Scientist: The target is archease from a candidate division WOR-3 bacterium: MQFRIRTSAFSILHSDFCLDPHTLSLCPFIPVRPKPLSPRTPEPLAYRLLEHTSDIRVEIYGTDLKELFANAATCLFDLTLDRKKVRVVRSVPVSLESADLPELFLDWLRELLFLFSAHSLAIRQVEIASVEPTKVQATVFGEEFDAGRHGLKVEVKTPTYHEYRIDTTDEGYQATIVLDV

The starting design is a 73-residue minibinder: MRDEYRRDMDDFVNDIKRSPRYREYYEVLRRFDRQSNPFDVVLRQLYYKFNYEYGRDISYDDFEDLILDIVRR

Here is the predicted structure of the unmutated complex.
């Protein structure tokens, strides 16, 4: 068990919706160079925000489970802060075991949010060493959160079970999830 | 109705304390300021997990009262 003890992260009042669909940090466009005249994948982004009442609904994509879990981290931290301002200065190993894939994915999101809130870790990126339906081994990269440089956008608190699902598609995986903010 | 939630909550808290992953959550609930962000995050995460795992619909305020009565007694 790894314990990381840090000063409490500052609290910030969240709004029901503080995402601006015009900011690139909340909807990262991943440059993809598909072959001309080939059918394009319909999903050039790692995730897409869906409409919801006072919370944030997202679709997260991956061609395999490693990419799905990595894109989930990208989604959370693009929502939370200006992820591109986060330097890679520290690494934190993460090892999780859960009952099944849907719960493992939620535990992954919970762990990332816990590292941010309780250990002040702003996350730039992750590397997924291995992932199976019940286990994930990863390394999380970033630095101590600095509100002045990183900013705080939406303070995501937790994933929820509301209409939560992970679907297998022709192109891999799609997770649909509502985030409580 | 409250007795039934109490037994489920006792089981849930025991599972958290025994889990290497969730044991830090127990310490956050026990020791952190209730207005702090880590407390808020942990409480909300456990709220959704509890209602799902036990098939319950306890309100957030009642969940907070009950789990803290167990954790901070």
């Amino acid at each position: 068990m790894q314990f990381r003890i840090r000063t409490s992260a500052f609290s910030i009042l969240h709004s029901d919706f503080c995402l601006d669909p015009h900011t690139l940090s909340l909807c990262p466009f991943i440059p993809v160079r598909p072959k001309p005249l080939s059918p394009r994948t319909p999903e050039p982004l790692a995730y897409r925000l869906l409409e919801h009442t006072s919370d944030i609904r997202v679709e997260i994509y991956g061609t395999d489970l490693k990419e799905l879990f990595a894109n989930a981290a990208t989604c959370l931290f693009d929502l939370t802060l200006d992820r591109k301002k986060v330097r890679v200065v520290r690494s934190v190993p993460v090892s999780l075991e859960s009952a099944d894939l849907p719960e493992l994915f939620l535990d992954w999101l919970r762990e990332l949010l816990f590292l941010f809130s309780a250990h002040s870790l702003a996350i730039r990126q992750v590397e997924i060493a291995s992932v199976e339906p019940t286990k994930v081994q990863a390394t999380v990269f970033g630095e101590e959160f600095d509100a002045g440089r990183h900013g705080l956008k939406v303070e995501v608190k937790t994933p929820t079970y509301h209409e939560y699902r992970i679907d297998t598609t022709d192109e891999g995986y799609q997770a649909t999830i509502v985030l409580d903010v | 109705m409250r007795d039934e939630y109490r037994r489920d909550m006792d089981d849930f808290v025991n599972d958290i304390k025994r889990s290497p992953r969730y044991r830090e959550y127990y310490e956050v609930l026990r020791r952190f300021d209730r207005q702090s962000n880590p407390f808020d995050v942990v409480l909300r995460q456990l709220y959704y997990k509890f209602n799902y795992e036990y098939g319950r619909d306890i309100s957030y305020d009642d969940f907070e009262d009950l789990i803290l009565d167990i954790v901070r007694r």

Where do they meet?

Colleague: The binder's helices 2 and 3 and a loop face the target's helical stretch from E103 to H119, along with strands carrying L96, K157 and D180. All structures and binding outcomes here are computed, and none are measured. Each edit is compared with the baseline, the best design so far.

Scientist: Could Y25H cost the binder some of its grip?

Colleague: No, the predicted grip stays about the same, so the baseline stands. In helix 2, histidine keeps tyrosine's contact with target F114 but loses its hydrogen bond to the target's R110 backbone. The preserved ring contact may be what matters.

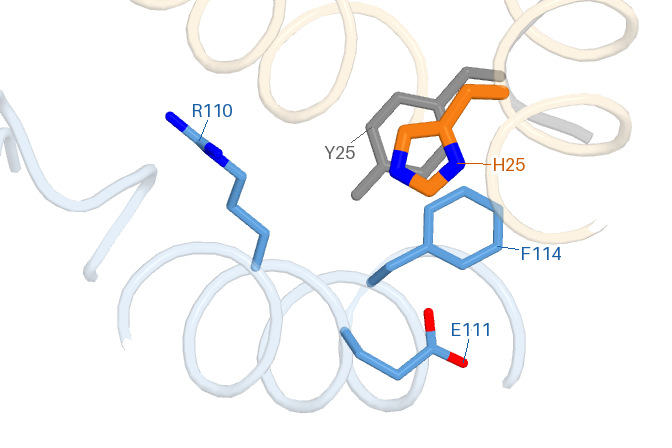
Y25H near R110, E111 and F114, with the old side chain gray, the new one orange and target residues blue. Dashes in these pictures mark polar contacts in a single prediction; only those that persist from model to model count as bonds in the text.

Scientist: Q45Y: keep or toss?

Colleague: Toss; predicted binding is far worse. Glutamine in helix 3 touches target R110 and T158 and hydrogen-bonds to the K157 backbone. Tyrosine keeps R110 and bonds to D107, but abandons the strand, so bridging the target's helix and strand seems important.

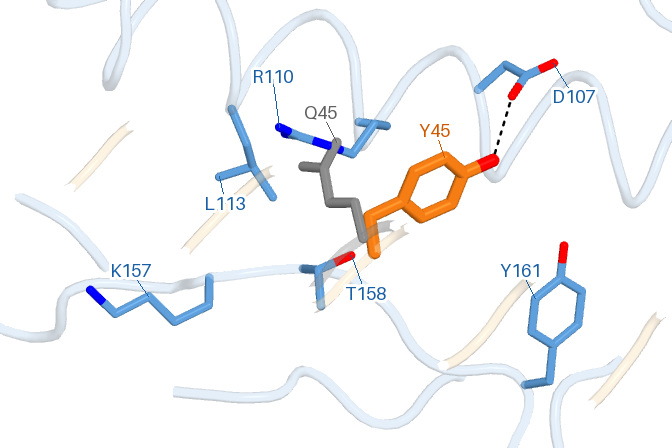
Q45Y with target D107, R110, K157 and T158.

Scientist: Is binding impaired by N37Y?

Colleague: Yes, in the prediction. This helix 3 asparagine hydrogen-bonds to target E155 and K157. Tyrosine instead meets F116, S117 and the V156 backbone, and the binder repositions. The small amide probably suits those charged partners better.

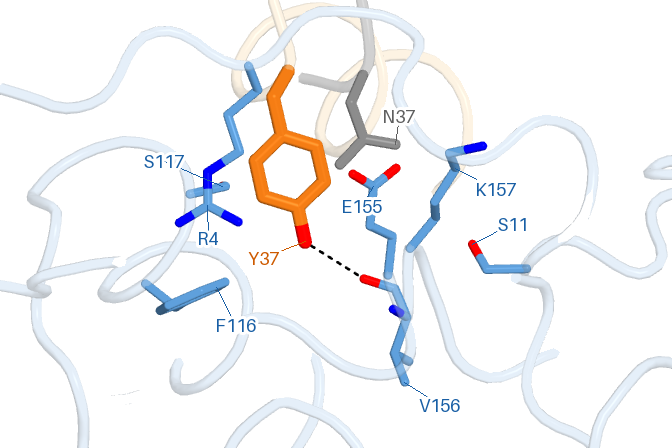
N37Y with target F116, S117, E155, V156 and K157.

Scientist: Is it true that the Y22V design binds more poorly than the baseline?

Colleague: No, modelled binding is comparable, and the baseline stays. The loop tyrosine hydrogen-bonds to target D107, while valine finds no lasting partner. Binder K49 gains a salt bridge to D107, which may compensate.

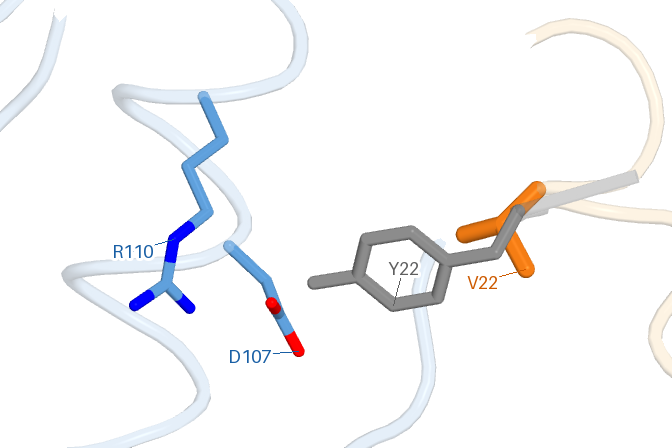
Y22V with target D107 and R110.

Scientist: Does K49S bring stronger binding?

Colleague: No, predicted binding weakens sharply. The helix 3 lysine forms a salt bridge with target E103 and lies against R110, despite their shared positive charge. Serine offers only a hydrogen bond to R110, and binder Y25 and Q45 lose their bonds to the target backbone. It may simply be too short.

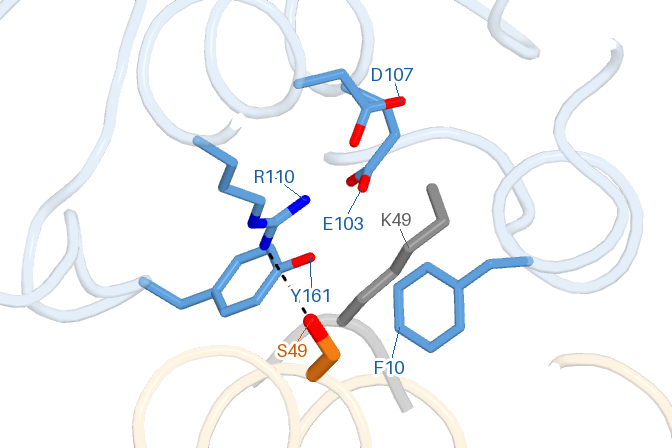
K49S with target E103, D107 and R110.

Scientist: Could E24L loosen the grip?

Colleague: Yes, the computed grip loosens. Glutamate in helix 2 touches target F114 and hydrogen-bonds to H119. Leucine keeps only F114, suggesting that this position benefits from a polar tip.

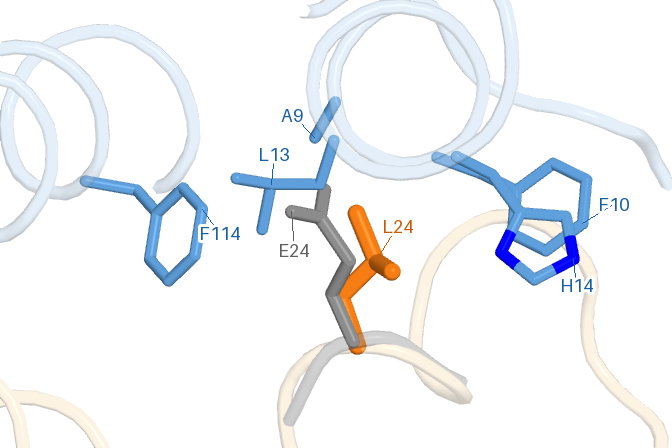
E24L with target F10, L13 and F114, the old binder overlaid on the new pose.

Scientist: Keep or toss V41F?

Colleague: Toss; it is predicted to be far worse. Valine in helix 3 nestles against target S117 and K157. With phenylalanine, the binder cannot be placed reliably, so its contacts are unknown. Crowding is a plausible cause.

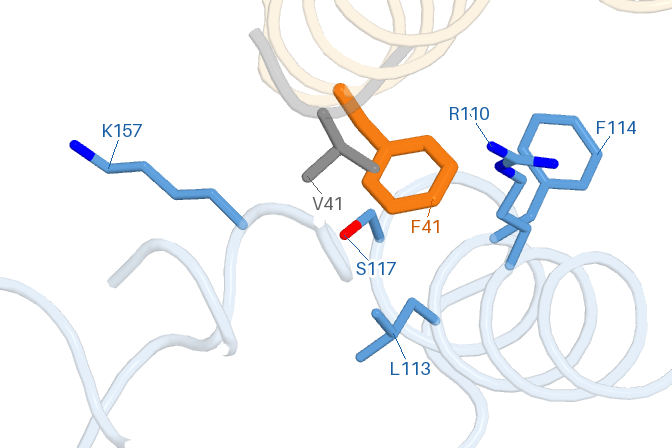
V41F with target L113, F114, S117 and K157.

Scientist: Does P38R impair binding?

Colleague: Yes, severely, by prediction. Proline in helix 3 rests against target S117 and A118. Arginine keeps only A118, and the binder moves, taking its R21 off target L96. A long, charged chain seems ill-suited to this close approach.

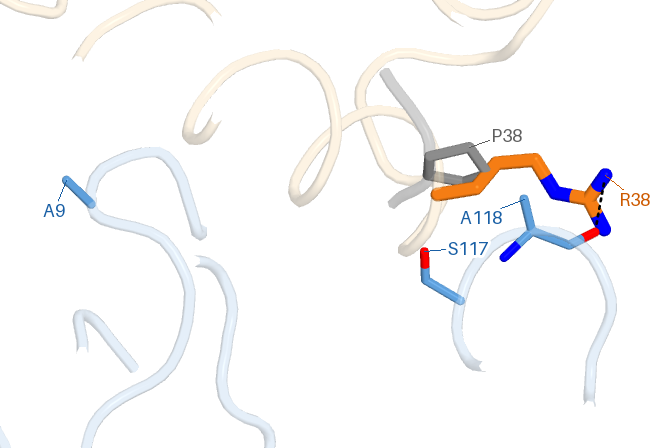
P38R with target A9, S117 and A118.

Scientist: Am I right to suspect that R44D binds more poorly?

Colleague: Yes, much more poorly in the model. The helix 3 arginine lies along target K157 and forms a salt bridge with D180. Aspartate touches K157 and T158 but puts a negative charge beside D180. Binder N37 and D40 lose their bonds to K157, and Y48 its bond to D180, so repulsion probably unsettles the whole patch.

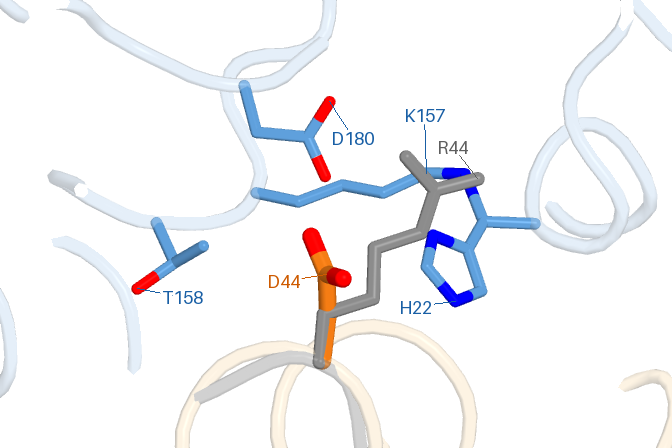
R44D with target K157, T158 and D180, the old binder overlaid on the new pose.

Scientist: Does Y52R strengthen binding?

Colleague: No, binding is expected to weaken. Both side chains touch target Y161 from helix 3, so the contacts explain little. An aromatic ring may fit against Y161 better than a flexible, charged chain.

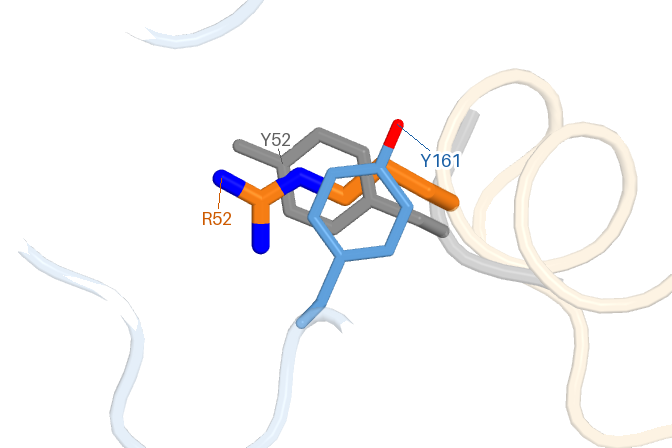
Y52R with target Y161.

Scientist: Could P38K cost some grip?

Colleague: Yes, a great deal of predicted grip. Lysine touches target A118 and hydrogen-bonds to its backbone but, like arginine, gives up S117. Both results suggest that compact proline fits this spot better.

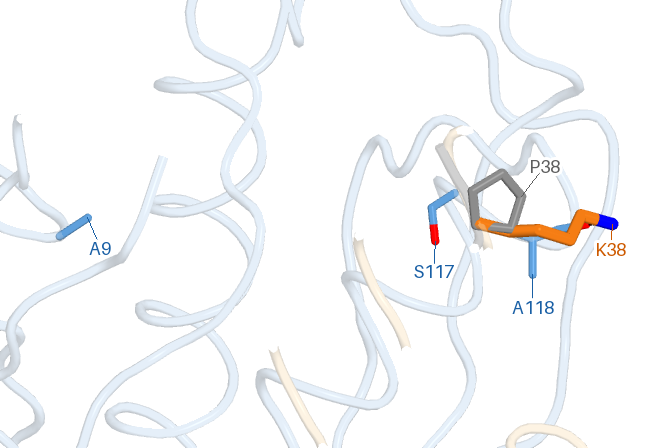
P38K with target A9, S117 and A118.

Scientist: And K49M, keep or toss?

Colleague: Either; predicted binding is about the same, so lysine stays. Methionine loses the salt bridge to target E103 but still lies against R110, without the charge repulsion. Alongside serine's result, that suggests a long side chain matters more here than charge.

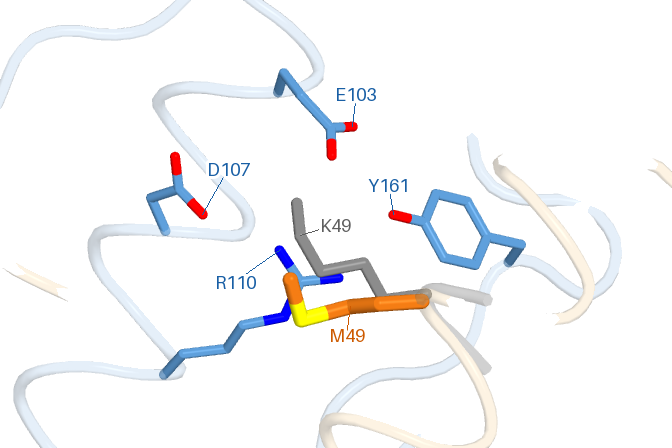
K49M with target E103, D107 and R110.

Scientist: Is binding impaired by E24R?

Colleague: Not at all; predicted binding improves, and this becomes the baseline. Arginine keeps target F114 and trades the H119 hydrogen bond for a salt bridge with E111. Leucine also gives up H119 but gains nothing, so the new charge pair likely makes the difference.

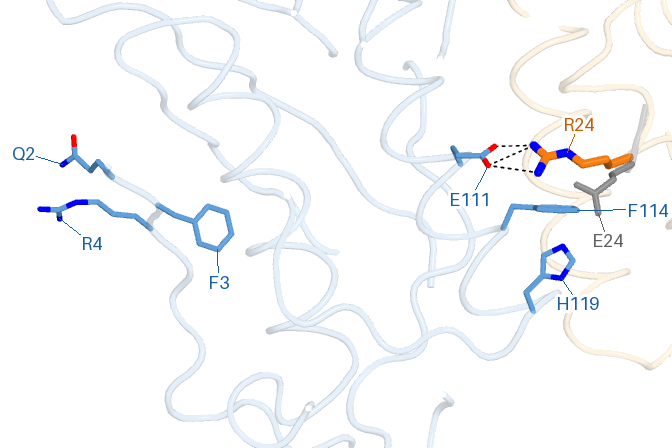
E24R with target E111, F114 and H119.

Scientist: Is it true that adding R21N gives poorer binding?

Colleague: No, it is predicted to bind more strongly and joins the baseline. With R24 present, the loop's R21 only touches target L96, having lost its original bonds to E111 and the D107 backbone. Asparagine keeps L96 and hydrogen-bonds to D107 and the E97 backbone, while binder Y22 settles against target R110. The short amide appears to anchor the loop better.

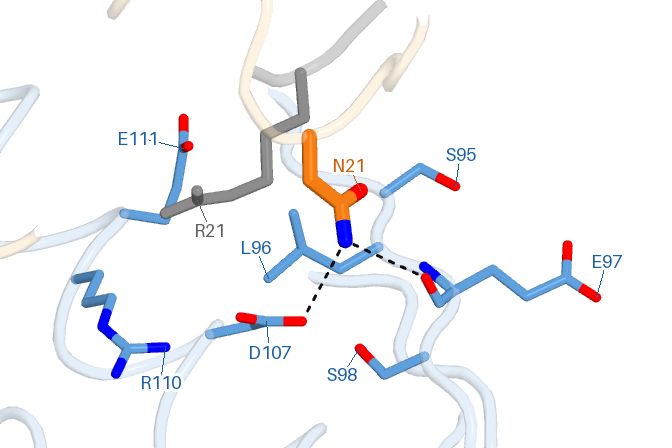
R21N with target L96, E97, D107 and R110.

Scientist: Does Y25H on this baseline bring stronger binding?

Colleague: Yes, stronger binding is predicted, and the edit is kept. Histidine again holds target F114 and drops the bond to the R110 backbone. This time binder Q45 takes up a bond to that backbone, and K49 gains contact with R110. The edit is neutral in the starting design, so its benefit seems to depend on the changed surroundings.

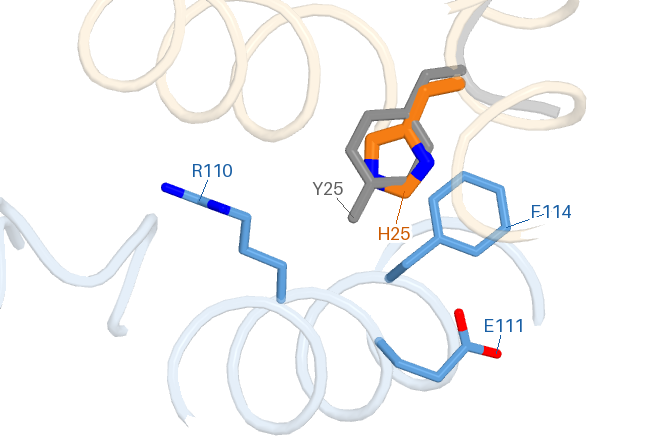
Y25H with target R110, E111 and F114.

Scientist: Which design is best overall?

Colleague: The one combining R21N, E24R and Y25H. It has a confidently modelled interface and far better predicted binding than the start: MRDEYRRDMDDFVNDIKRSPNYRRHYEVLRRFDRQSNPFDVVLRQLYYKFNYEYGRDISYDDFEDLILDIVRR

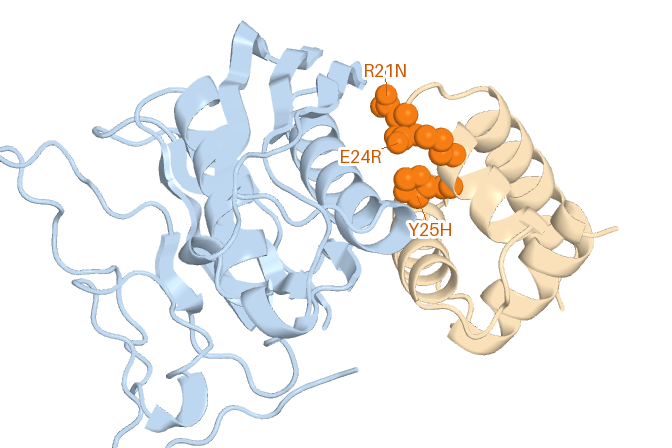
The final complex, with the target pale blue, the binder pale orange and the changed side chains as orange spheres.

Scientist: So what does this target want from a binder?

Colleague: Along binder helix 3, the predictions favor N37 bonding to target E155 and K157, compact P38 and V41 against S117, and Q45 bridging R110 and the K157 strand. They also favor positive R44 facing target D180, a long side chain at 49 against R110, and aromatic Y52 against Y161. Binder D40 and Y48 contact target K157 and D180 respectively, but are untested.

In the binder's loop and helix 2, they favor asparagine at 21 for hydrogen bonds, arginine at 24 for target E111 and, with those in place, histidine at 25 against F114. Position 22 tolerates valine in the starting design.

They argue against large rings at binder positions 37, 41 and 45, long positive side chains at 38 or 52, a negative charge at 44, a purely hydrophobic side chain at 24, and a short one at 49.